# A minibinder at a strand edge of adenylosuccinate synthetase

The target comes from a bacterial adenylosuccinate synthetase, and the binder is a 67-residue miniprotein.

Target sequence: MTTGRRRRCGWFDAVIARYAARVNGITDYFLTKLDVLSSLESVPVCVGYEIDGRRTRDMPMTQRDLCRAKPVYEELPGWWEDISGAREFDDLPAKARDYVLRLEQLAGAPVSCIGVGPGREQTIVRRDVLQDRP

Starting binder: QIRPALMRAPDRNFMFIFMGENDEEILEAGDNVLEFLRERRGSDDEDFERRFRRNVREAIEELRRLQ

Structure prediction before any mutation:
């Protein structure tokens, strides 16, 4: 296998996430490693697509449209702060909290758990959905 | 480069968003989530963990196909 060209990583895609949540009945998100975003000046989120010069916020339903869709981004301010010490949601910088809240709004379900570092203890639990059922 | 992957939990209506700059970071994030869940539940569930790890690998392979 060739080493391959480094693929351009995608940013969080709220259109796909919202669609997946609806069709799968998703009630909650676990956002891992929010800390990887801490050094970005601006954090883009895909909020829609442009297809043949027209914009939509909906998931393209044909393979042709999906292959031709170009993401439309909303830019959110970065926080420029080490968050690995946060243990409660309110410990996060305001801009990091705003990012999480915007993801909830765009993706259509709460972010109930947030990872802020590589350790297992570095997880903020906003809703304990794992112990709500016997 | 940041590579968000979406992965549904095997036994719940819970979606994981994995942030990572490479495949190894996503795999490590998955293992850390499993340790967190194990501690939270107070028990092991080998079938759940096997399916969870499989789902993480599938999410990584899906990201690779988007080149």
């Amino acid at each position: 296998m060739t080493t391959g060209r480094r693929r351009r990583c995608g940013w969080f895609d709220a259109v796909i996430a919202r669609y997946a949540a609806r069709v799968n009945g998703i009630t909650d998100y676990f956002l891992t490693k929010l800390d990887v975003l801490s050094s970005l000046e601006s954090v883009p989120v895909c909020v829609g697509y442009e297809i043949d010069g027209r914009r939509t916020r909906d998931m393209p339903m044909t393979q042709r449209d999906l292959c031709r869709a170009k993401p439309v981004y909303e830019e959110l301010p970065g926080w420029w702060e080490d968050i690995s010490g946060a243990r409660e949601f309110d410990d996060l910088p305001a801009k990091a909290r705003d990012y999480v809240l915007r993801l909830e709004q765009l993706a259509g379900a709460p972010v109930s758990c947030i990872g802020v570092g590589p350790g297992r203890e570095q997880t903020i639990v906003r809703r304990d959905v794992l112990q709500d059922r016997p | 480069q940041i590579r968000p992957a979406l992965m549904r939990a095997p036994d719940r209506n819970f979606m994981f968003i994995f942030m990572g700059e490479n495949d190894e970071e996503i795999l490590e994030a998955g293992d850390n989530v499993l340790e967190f869940l194990r501690e939270r539940r107070g028990s092991d569930d080998e079938d759940f963990e096997r399916r969870f790890r499989r789902n993480v690998r599938e999410a990584i392979e899906e990201l690779r196909r988007l080149q």

## The site

The binder's second strand pairs with the target strand running from D28 to T32, where M15 and I17 of the binder form backbone hydrogen bonds. Its N-terminus and first strand lie over target W11, F12, I16 and A17. Its first helix covers target F30 and reaches K33, R120 and D128.

All structures and binding effects described here are computational predictions, not measurements. Each candidate is made from the best design so far, called the template, and compared with it.

## The pairing strand and the binder's loops

The first candidate carries F14I, and computed binding goes up sharply. On the binder's second strand, phenylalanine packs against target D28, F30 and V129. Isoleucine keeps D28 and V129 but trades F30 for L130. Its branched side chain favors strand geometry and may fit this hydrophobic patch better than a flat ring. This candidate becomes the template.

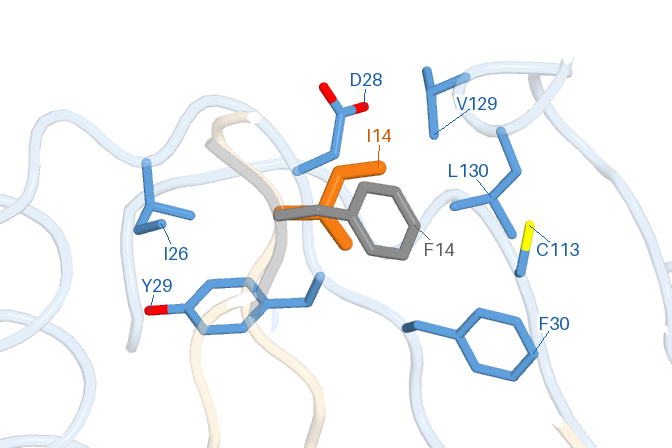
F14I with target D28, F30, V129 and L130, showing the old side chain in gray, the new one in orange and target residues in blue. Throughout, dashed lines are the polar contacts of just the one model drawn; a bond that most other predictions lack is treated as absent in the text.

With Q1H, computed binding stays about level. The binder's N-terminal glutamine rests against target R8, whereas histidine finds no steady partner, so that contact appears to be worth little. The template is unchanged.

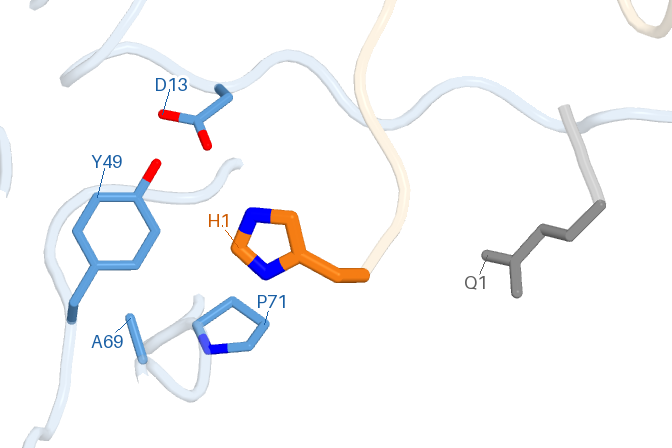
Q1H near target D13, Y49, A69 and P71, with the old binder laid onto the new pose.

Combining R12F and M19P gives what is expected to be a much weaker binder. In the loop before the second strand, R12 hydrogen-bonds to the target backbone from V129 to Q131 and forms a salt bridge with D132; phenylalanine merely lies against L130 and R133. Proline at strand position 19 loses methionine's packing on target L31 and L37, along with the backbone hydrogen bond to T32, and the pose shifts. Either edit could be responsible.

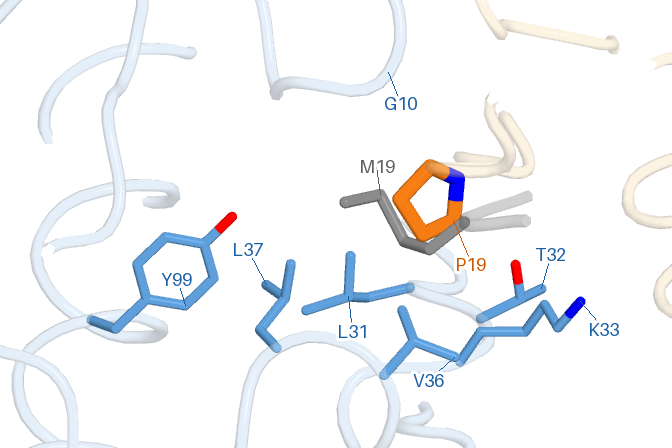
M19P among target L31, T32, K33, V36 and L37.

N13Y makes computed binding go down. This binder loop residue keeps its backbone bonds to target T27 and adds one to D28, but gives up a hydrogen bond to the G25 backbone and packing on I26. A small polar side chain probably suits the close approach better than a bulky ring.

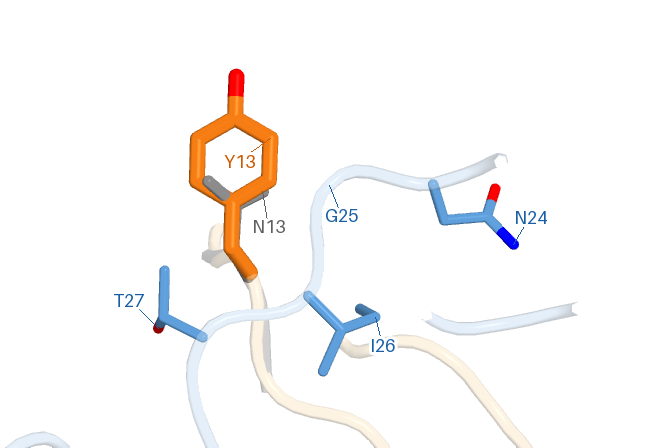
N13Y beside target G25, I26 and T27.

The F18L candidate is expected to be a stronger binder and becomes the template. Phenylalanine on the second strand packs against target T32, which leucine only grazes, so local contact does not explain the gain. The smaller residue may let the binder settle differently: its first three residues gain hydrogen bonds to target Y73 and W11 and a salt bridge with D13.

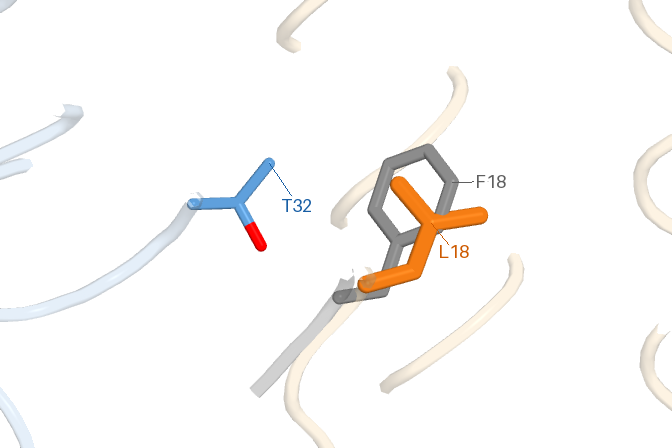
F18L next to target T32.

## The rim and the strand's centre

When N13K is paired with E25V, computed binding goes down steeply. In the template, N13 fits against target G25 to T27, and E25 of the first helix brushes target K33. The candidate has no reliable predicted placement. A longer, charged residue in the loop or the loss of an acid near K33 might be the cause.

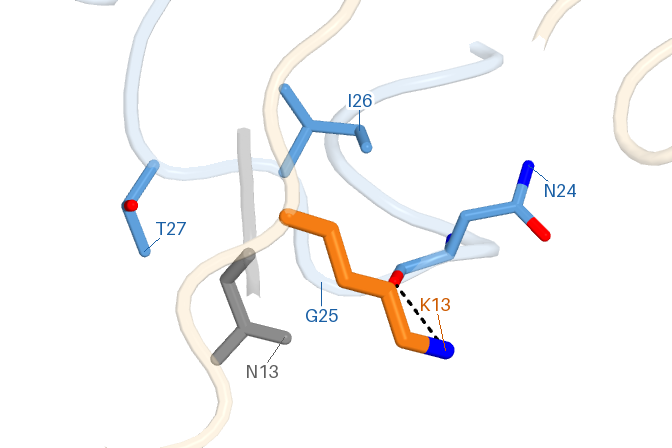
N13K beside target G25, I26 and T27.

R8M leaves computed binding essentially unchanged, and the template stays. Arginine and methionine on the binder's first strand both lie against target N24 and I26. This suggests that the contact relies on the long aliphatic stem more than the charge.

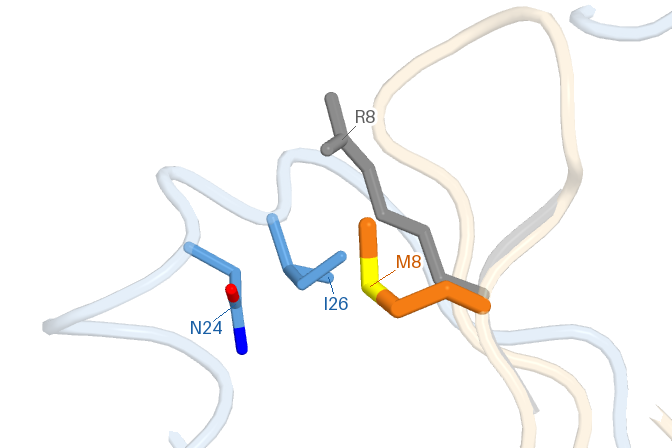
R8M with target N24 and I26.

A much weaker binder is expected from I17M together with L37M. At the centre of the strand pairing, methionine keeps isoleucine's backbone bonds and packing on target F12 and L31, but loses Y29. Binder position 37, in the first helix, touches target L130 either way. Flexible methionines may fill these spaces less snugly than branched residues, though their separate effects are unknown.

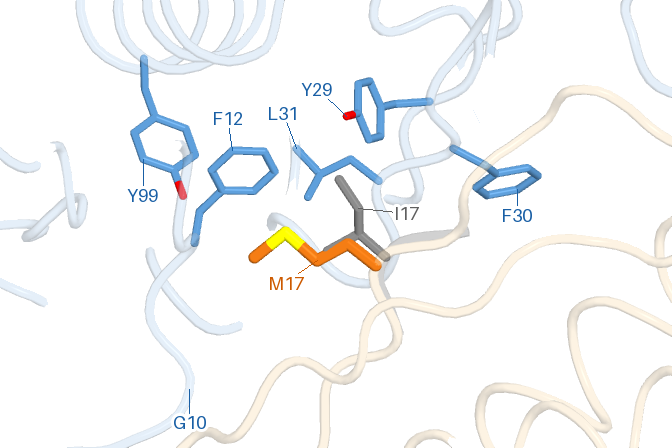
I17M among target F12, Y29, F30 and L31.

Computed binding goes down with R12L. Leucine preserves this binder loop's packing on target L130, but its side chain cannot replace arginine's hydrogen bonds to the backbone of V129 and Q131.

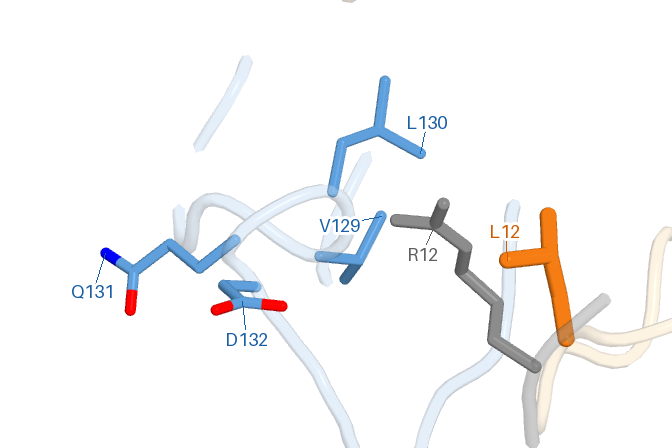
R12L beside target V129, L130, Q131 and D132.

R12I is likewise expected to be a weaker binder. Isoleucine loses both the hydrogen bonds and the L130 packing, making only glancing contact with target R133. Since leucine and isoleucine both cost predicted binding, the likely need here is a long hydrogen-bond donor that can reach the target's backbone carbonyls.

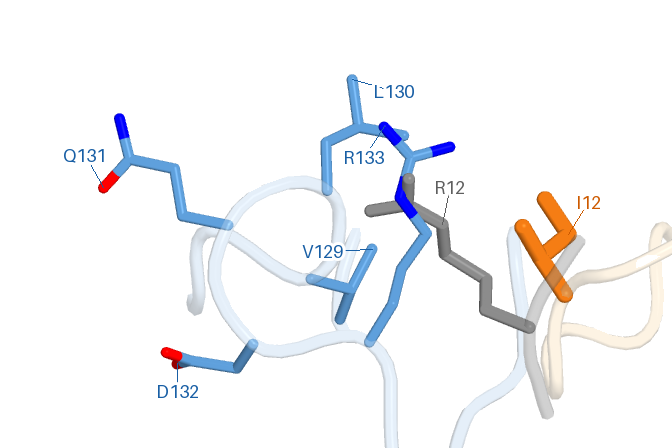
R12I near the target loop from V129 to R133.

## The hydrophobic floor

The candidate with L6R and V33T sends computed binding far down. In the template, L6 of the first strand covers target I16 and A17, while V33 of the first helix sits on target F30. The edited binder cannot be placed with confidence. Both edits bring polar groups to nonpolar surfaces, a plausible penalty that cannot be pinned on either alone.

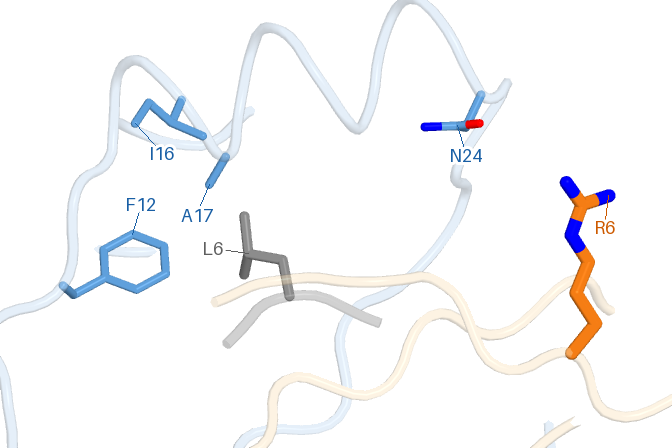
L6R near target F12, I16 and A17, with the candidate laid onto the template's pose.

M15E with I17M is expected to make a far weaker binder. Template M15 nestles among target A20, I26 and Y29, and I17 among F12, Y29 and L31; the candidate's pose is too uncertain to read. Burying glutamate's charge would be costly, but I17M also appears in an earlier steep decline and may contribute.

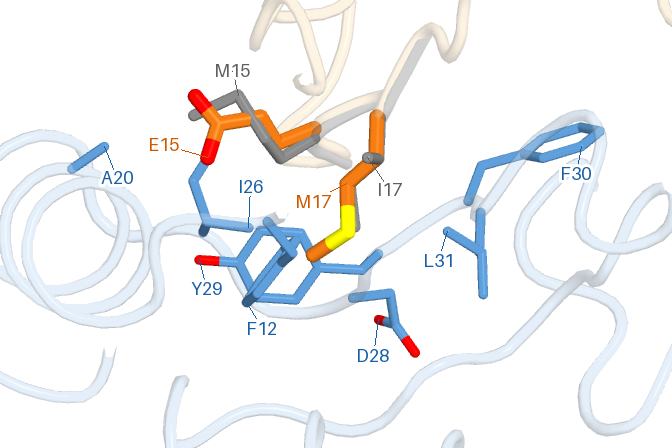
M15E and I17M with target F12, A20, I26, Y29 and L31.

For M19T plus G20D, computed binding goes down markedly. At this end of the second strand, methionine packs on target C9, K33 and L37 and bonds to T32 through its backbone. The shorter threonine loses that bond and only skims its neighbors. Aspartate, replacing a glycine with little target contact, gains a salt bridge to K33. The bridge is evidently not enough; lost packing or lost glycine flexibility could each matter.

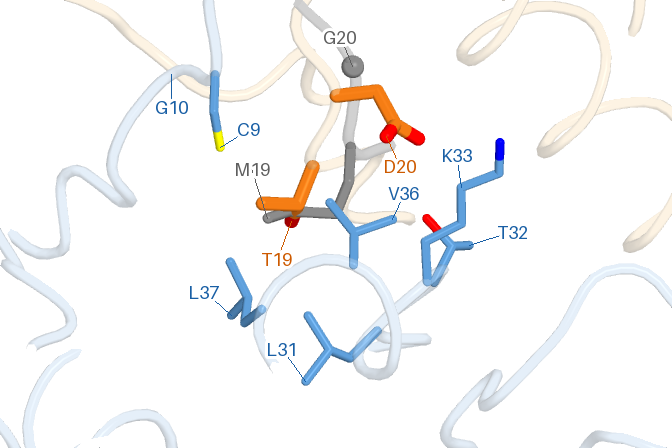
M19T and G20D near target C9, T32, K33 and L37.

## The helix beside target K33

A29F takes computed binding down by a wide margin. Alanine and phenylalanine at this first-helix position both pack on target K33, so the ring gains no new partner. The binder's N-terminus also loses its polar links to target Y73, W11 and D13. Crowding is possible, but the contacts do not settle the cause.

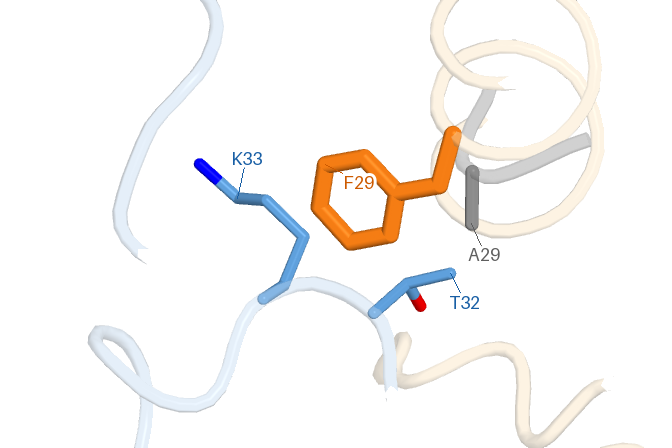
A29F with target T32 and K33.

With E28Y, the candidate is expected to be a much weaker binder. The binder's helical E28 forms a salt bridge with target K33, which neutral tyrosine cannot reproduce, and no dependable pose emerges. The charge pair probably helps position the helix.

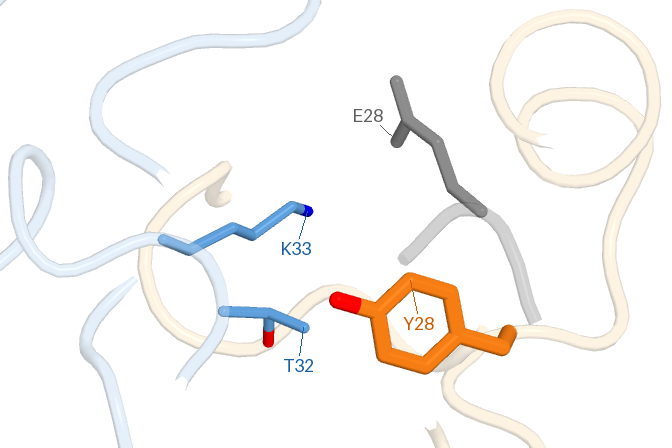
E28Y near target T32 and K33, with the candidate laid onto the template's pose.

## The N-terminus and the target's F30 patch

Q1H and P4A together make computed binding go up, and this candidate becomes the template. Histidine keeps the terminal packing on target W11 but loses glutamine's hydrogen bond to Y73. On the first strand, proline touches target G10, W11 and F12, while alanine retains only F12. These thinner contacts do not explain the gain, although removing proline may relax the strand. Q1H alone was neutral on an earlier template, which hints at P4A without isolating it.

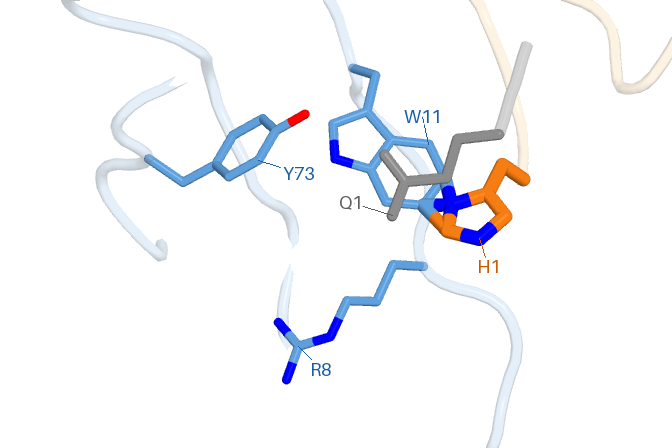
Q1H with target R8, W11 and Y73.

Pairing F16W with A29S makes computed binding go down heavily. Binder position 16, on the second strand, still packs on target F30, and position 29 still meets target K33. Nearby, binder R12 loses its bond to target V129, and I14 loses L130. The larger ring may displace its neighbors, or serine may suit the helix poorly; the two are not separated.

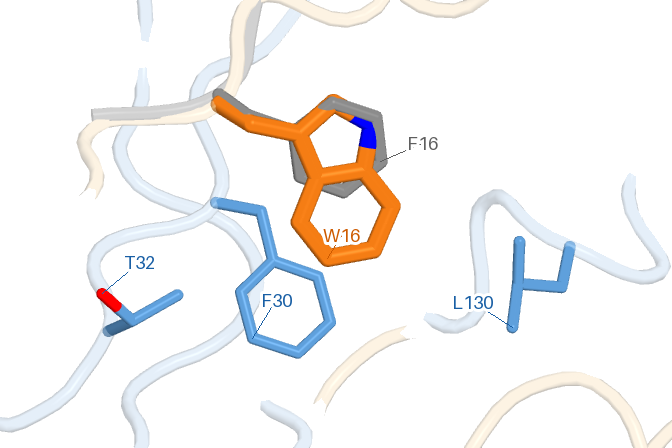
F16W with target F30, T32 and L130.

## What the target wants

The best design carries Q1H, P4A, F14I and F18L. It has a confidently predicted interface and is expected to be a much stronger binder than the starting design.

Final binder: HIRAALMRAPDRNIMFILMGENDEEILEAGDNVLEFLRERRGSDDEDFERRFRRNVREAIEELRRLQ

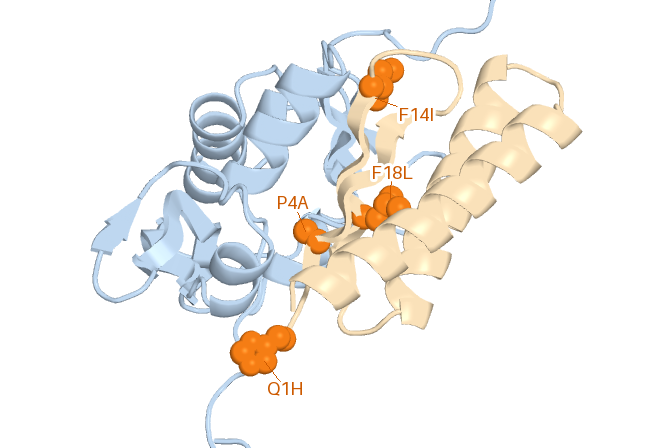
The final complex, with the target pale blue, the binder pale orange and side chains that differ from the start as orange spheres.

The predictions favor a strand paired with the target's D28 to T32 edge and lined with hydrophobic side chains. Isoleucine outperforms phenylalanine at binder position 14, as leucine does at 18. Binder M15, F16, I17 and M19, supported by L6, V33 and L37, form the rest of the nonpolar contact. These seem best retained, although each was changed only alongside another edit.

Around that core, the predictions favor specific polar partners on the binder: arginine at 12 for the target backbone near V129, compact asparagine at 13, and glutamate at 28 for target K33. Position 29 does better with alanine than with a large ring. Position 8 accepts arginine or methionine, and the N-terminus does well with H1 and A4 together.

The changes to avoid, on this computed evidence, are hydrophobic replacements for binder R12 and aromatic residues at 13, 28 or 29. Charges on the hydrophobic floor and proline in the pairing strand also look unfavorable, though that evidence comes from paired edits.